# Designing a minibinder for the strand edge of a peptidase C39-like domain

This site asks a binder to do several kinds of chemistry in a small space. It offers a β-strand whose backbone needs hydrogen-bond partners, hydrophobic side chains that can be covered, and a border of mixed positive and negative charges. The problem is to satisfy each without disturbing its neighbors.

The target is a peptidase C39-like domain-containing protein from Bacteroidota, and the sequence used may be just one domain of it. The binder has 79 residues. Every structure and every effect on binding described here comes from computation, with nothing measured.

Target sequence: MKIFIEPGDAKRAGVGVYYHQPVIDETGCRLPIKVERQLRSRWCWAAIASAVAAWYETMHISQVQVVDSLLTDLPAGKGLYTNEELVERNVNFKLDVALQFVHCFSHWAIGKPAFERVQFEINQGKPLGVRLEWFKGGAHYILINGYNDQDESILIEDPLHGPQVQEFYRFPANYRESGAVWTETYFTNKVTNNT

Starting binder: SIIIINDNDDIDDDVERLLRIIEELVKEGLSLEEITDELRSMLYSDKSDFLKKLVREKGKNLFIELREGPDGTIIVIVR

In the starting model, the binder's second strand pairs with the target's strand: Leu66 makes backbone hydrogen bonds with target Trp108, and Ile64 with target Ile110. Thr36, Leu39 and Arg40, from the binder's second helix, also lean on that tryptophan. Binder Asp37, Arg40 and Glu65 form salt bridges with target Lys94, Asp96 and Arg117, respectively.

Each mutant carries one change to the binder and is compared with the parent, the best design so far.

## The third helix and the loop beyond it

K52L is neither superior nor inferior by the score. Lys52, in the binder's third helix, only grazes target Glu133, and the leucine just brushes target Thr183. Neither side chain does much at the interface, which is probably why removing the charge matters so little. The starting design remains the parent.

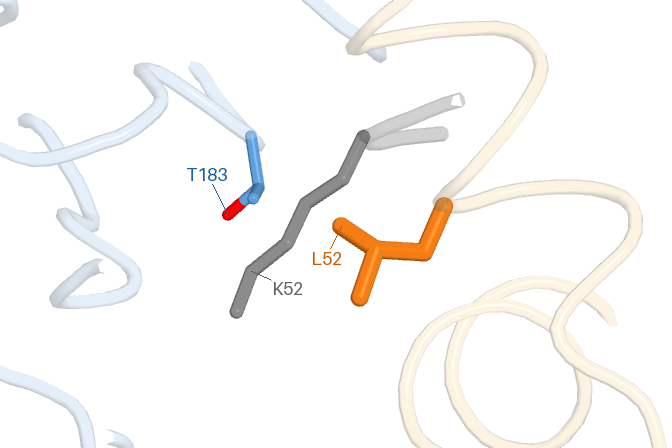
K52L near target Thr183, with the old binder laid onto the new pose; in the close-ups the old side chain is gray, the new one orange and the target's residues blue. Here and below, any dashes link polar atoms that lie close in one sampled model; the description keeps to bonds found in a majority of the models.

K60D is predicted to stabilize the complex. In the binder's loop, Lys60 has no lasting contact with the target, whereas the aspartate rests against target Lys112 and forms a salt bridge with it. Binder Arg56 also picks up target Val181, binder Phe63 reaches target Gly111, and binder Leu62 loses its backbone hydrogen bond to Lys112. Those same shifts accompany K52L to no effect, so the new charge pair is the likelier source of the gain. This mutant becomes the parent.

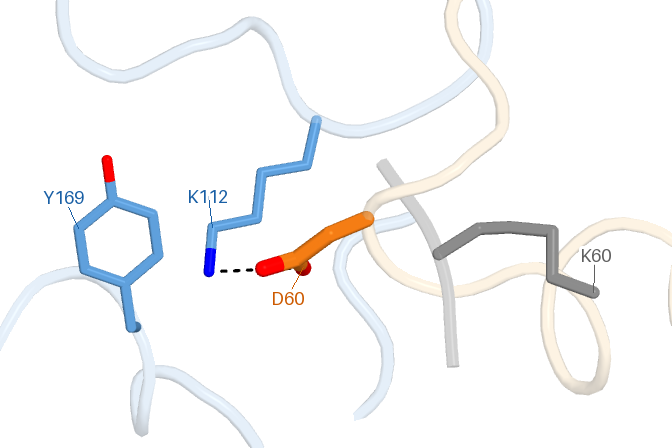
K60D with target Lys112 and Tyr169, the old binder laid onto the new pose.

## The paired strand

L66F is computed to be neutral. The phenylalanine keeps the leucine's backbone bonding and packing with target Trp108, and extends to target Ile110 as well. There seems to be room for a ring here, but the added contact brings no clear benefit, and Leu66 stays.

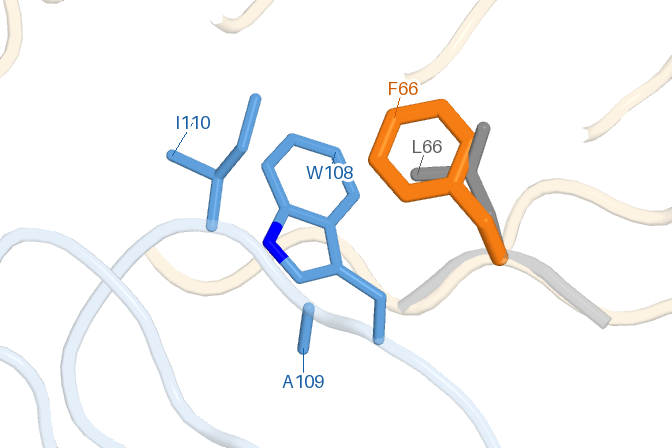
L66F beside target Trp108, Ala109 and Ile110.

I64V leaves the score about where it was. Both residues hydrogen-bond to target Ile110 through the backbone, and both are β-branched and well suited to a strand. The extra carbon of isoleucine appears dispensable, and the parent is unchanged.

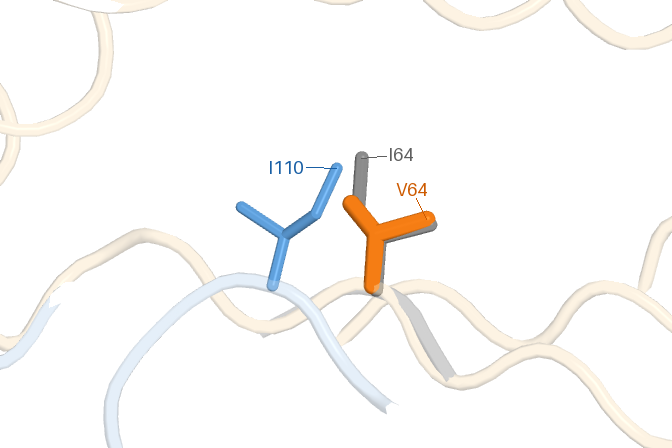
I64V opposite target Ile110.

## Binder side chains around target Ile110

L62V is predicted to destabilize the complex severely. Leu62, in the loop leading into the paired strand, lies only lightly against target Ile110, Gly111 and Lys112. With valine, this position regains its backbone bond to Lys112, and binder Arg79 also bonds to that lysine's backbone, while binder Arg40 and Arg56 lose their packing on target Lys94 and Val181. These exchanges do not explain so large a penalty. Possibly a shorter, β-branched side chain fits the loop poorly. Leu62 is kept.

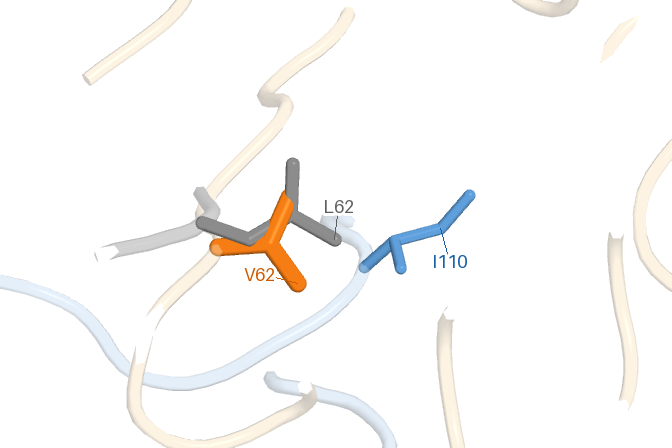
L62V next to target Ile110.

By the score, L51M is inferior to the parent. Leu51, in the third helix, has a slight contact with target Ile110, and the methionine holds no steady contact at all. Nearby, binder Leu43 moves from target Glu184 to Trp108, binder Arg40 gains a salt bridge to Glu184, and binder Arg56 leaves target Val181. The more flexible methionine may support the helix packing less well than leucine does. The change is dropped.

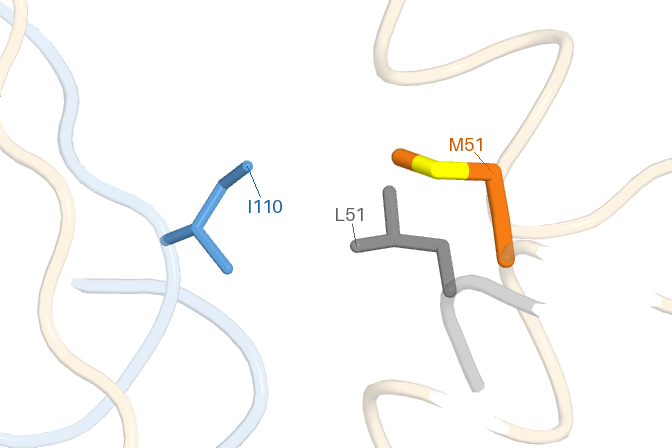
L51M near target Ile110.

## The second helix against target Trp108

R40Q is computed to be favorable. In the parent, Arg40 forms a salt bridge with target Asp96 and lies against target Lys94 and Glu184, so its positive charge has a like-charged neighbor as well as a partner. Glutamine hydrogen-bonds to both Lys94 and Asp96 and packs on target Trp108. A neutral amide can accept a hydrogen bond from the lysine while donating one to the aspartate, which plausibly suits this mixed patch better.

Elsewhere, binder Leu62 settles onto target Ile110 and recovers its backbone bond to Lys112, while binder Tyr44 loses a hydrogen bond to target Arg131. The new parent is K60D/R40Q.

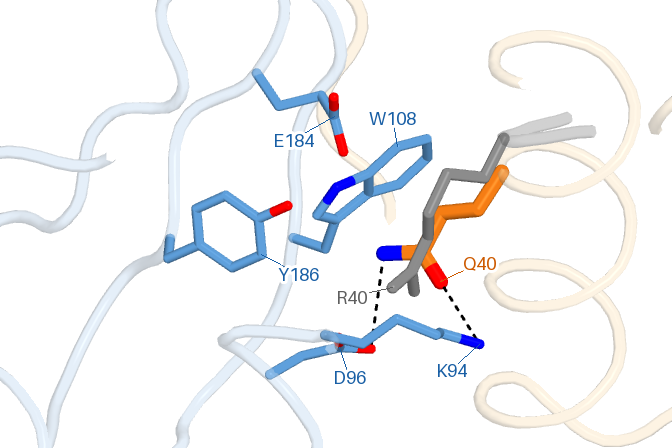
R40Q among target Lys94, Asp96, Trp108, Glu184 and Tyr186.

Q40W is far inferior by the score. The tryptophan packs against target Lys94 and Trp108 but gives up the glutamine's hydrogen bonds to Lys94 and Asp96. Although binder Tyr44 regains target Arg131, binder Leu66 loses both its backbone bonding and its packing with Trp108. The bulky ring seems to pry open that end of the strand pairing while leaving the charged patch poorly served. Gln40 stays.

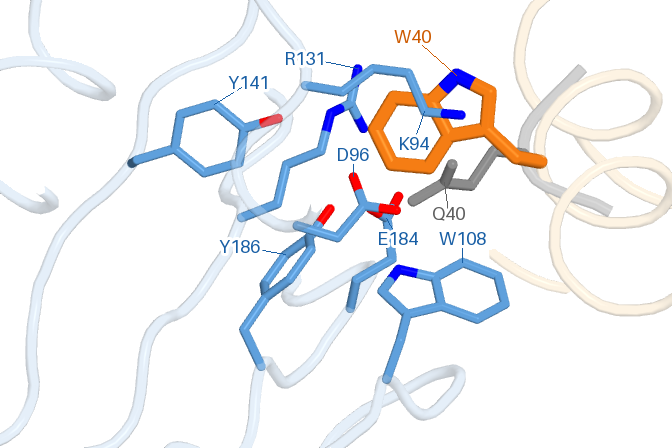
Q40W with target Lys94, Asp96, Trp108, Arg131, Tyr141, Glu184 and Tyr186.

T36I has no clear predicted effect on the stability of the complex. Thr36 already touches target Trp108; isoleucine does the same and reaches target Phe105 too. Binder Gln40 adds a hydrogen bond to target Glu184, and binder Asp37 is no longer close to the like charge of target Asp96. These look like gains, so the contacts alone do not account for the flat result. The threonine is retained.

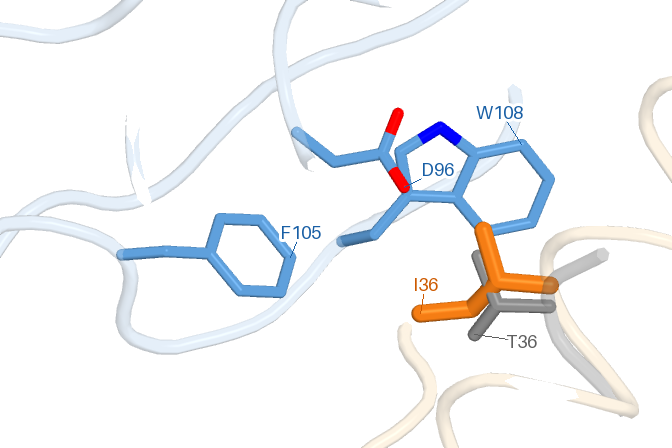
T36I beside target Asp96, Phe105 and Trp108.

For L39D, the computed effect is strongly unfavorable. Leu39 packs on target Trp108, whereas the aspartate finds no stable partner and the binder shifts its pose. Binder Gln40 loses its hydrogen bonds to target Lys94 and Asp96, and new contacts from binder Lys52 to target Glu133 and from binder Val55 to target Val181 do not compensate. A carboxylate is costly to strip of water, so it is probably a poor substitute for a leucine covering an aromatic ring. The parent keeps Leu39.

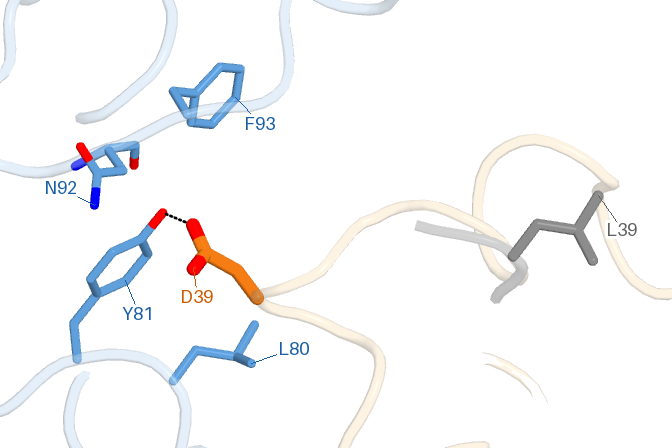
L39D with target Leu80, Tyr81, Asn92 and Phe93, the old binder laid onto the new pose.

## Side chains along the paired strand

I64V, now made in the K60D/R40Q parent, is again computed to be neutral. The backbone bond to target Ile110 survives as before, consistent with the main chain doing the work at this position. Ile64 remains.

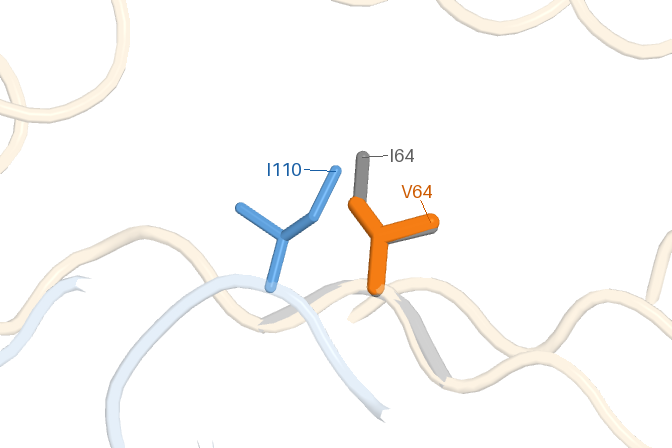
I64V shown with target Ile110.

E65R is predicted to be highly destabilizing to the complex. Glu65 hydrogen-bonds to target His107, lies against that histidine and target Ala109, and forms a salt bridge with target Arg117. The arginine mutant cannot be placed on the target with any confidence, so its contacts are unknown. Charge reversal is the likely cause: it would replace the salt bridge with repulsion where binder Arg67 and Arg79 already sit near Arg117. The glutamate is kept.

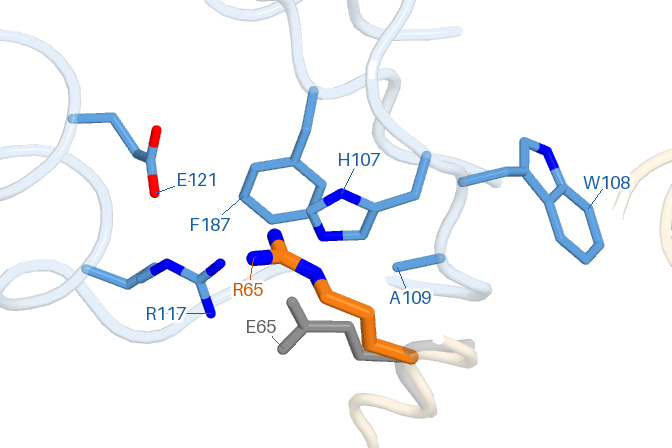
E65R laid onto the parent's pose, with target His107, Trp108, Ala109, Arg117, Glu121 and Phe187.

I64Y comes out inferior by the score. The tyrosine preserves the isoleucine's backbone bond to target Ile110 and adds side-chain packing there. However, binder Leu62 loses its contact with Ile110, and binder Glu65 its contact with target Ala109. Since valine is tolerated, the trouble may be a ring large enough to displace its neighbors. The change is not carried forward.

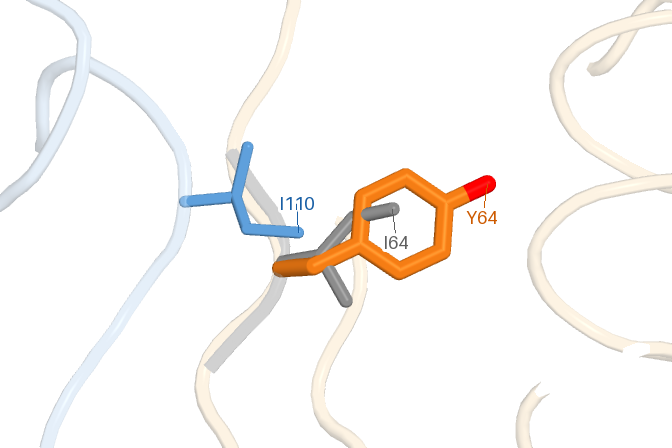
I64Y against target Ile110.

With F63L, the complex is predicted to be about as stable as the parent's. Phe63 sits on target Ala109, Lys112, Pro113 and Phe187, and leucine keeps all but Phe187. Binder Asp60 loses its salt bridge to Lys112 and binder Leu62 comes off target Ile110, but binder Gly59 gains a backbone bond to Lys112 and binder Lys52 pairs with target Glu133. The gains and losses may simply cancel. Phe63 stays.

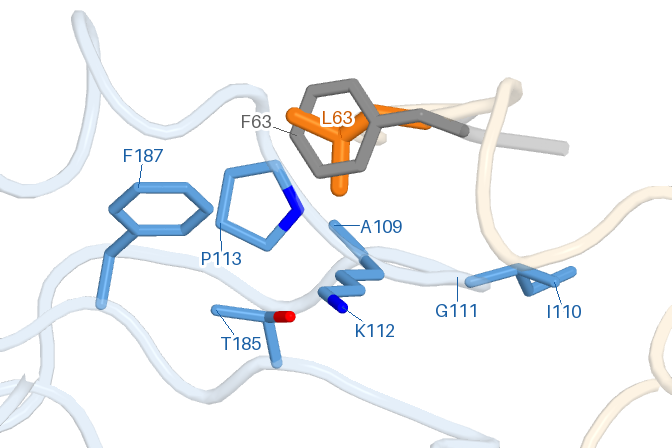
F63L with target Ala109, Ile110, Gly111, Lys112, Pro113, Thr185 and Phe187.

## The third helix against target Thr183

V55Y is computed to be unfavorable. Val55 packs on target Thr183. The tyrosine keeps that contact, hydrogen-bonds to the threonine's backbone and reaches target Ile110, but binder Leu51 loses its own contact with Ile110. The ring appears to intrude on packing that smaller side chains already handle well. Val55 is retained.

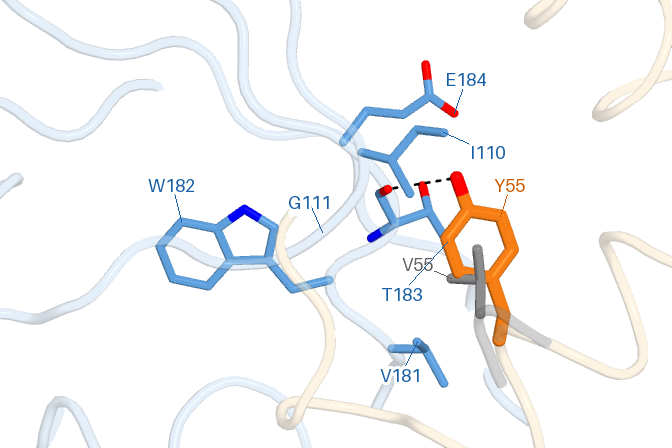
V55Y among target Ile110, Gly111, Val181, Trp182, Thr183 and Glu184.

## What this target wants from a binder

The best design overall is R40Q/K60D. It is far superior to the starting design by the score, and its interface is predicted with confidence.

Final binder: SIIIINDNDDIDDDVERLLRIIEELVKEGLSLEEITDELQSMLYSDKSDFLKKLVREKGDNLFIELREGPDGTIIVIVR

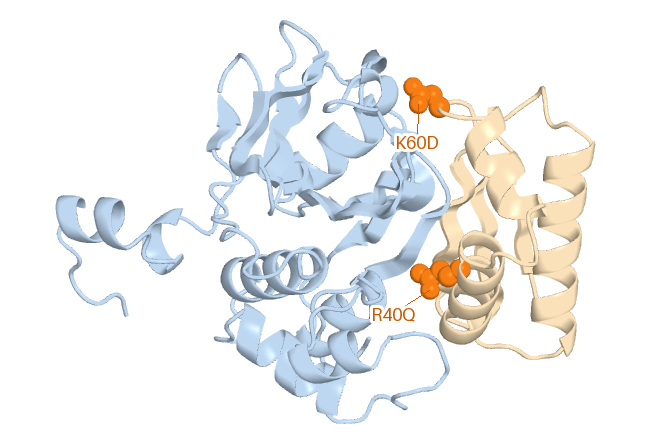
The whole final complex, with the target pale blue, the binder pale orange and the side chains that differ from the start as orange spheres.

The predictions favor an intact strand pairing, with binder positions 62, 64 and 66 bonded to the backbone of target Lys112, Ile110 and Trp108. The side chains there have some freedom: isoleucine or valine serves at 64, and leucine or phenylalanine at 63 and 66. Position 62 does much better with leucine than with valine.

Over the hydrophobic surface, they favor modest aliphatic side chains, with binder Leu39 on target Trp108, Leu51 on Ile110 and Val55 on Thr183. Around the charged border, they favor an acid at binder position 65 facing target Arg117, an acid at 60 facing Lys112, and a neutral amide at 40 bridging Lys94 and Asp96.

The changes to avoid, by these predictions, are an acid at binder position 39, a positive charge at 65, methionine at 51, and large rings at 40, 55 or 64. Extra hydrophobic contact alone brings no computed gain here, and it tends to be unfavorable when it displaces contacts the binder already makes.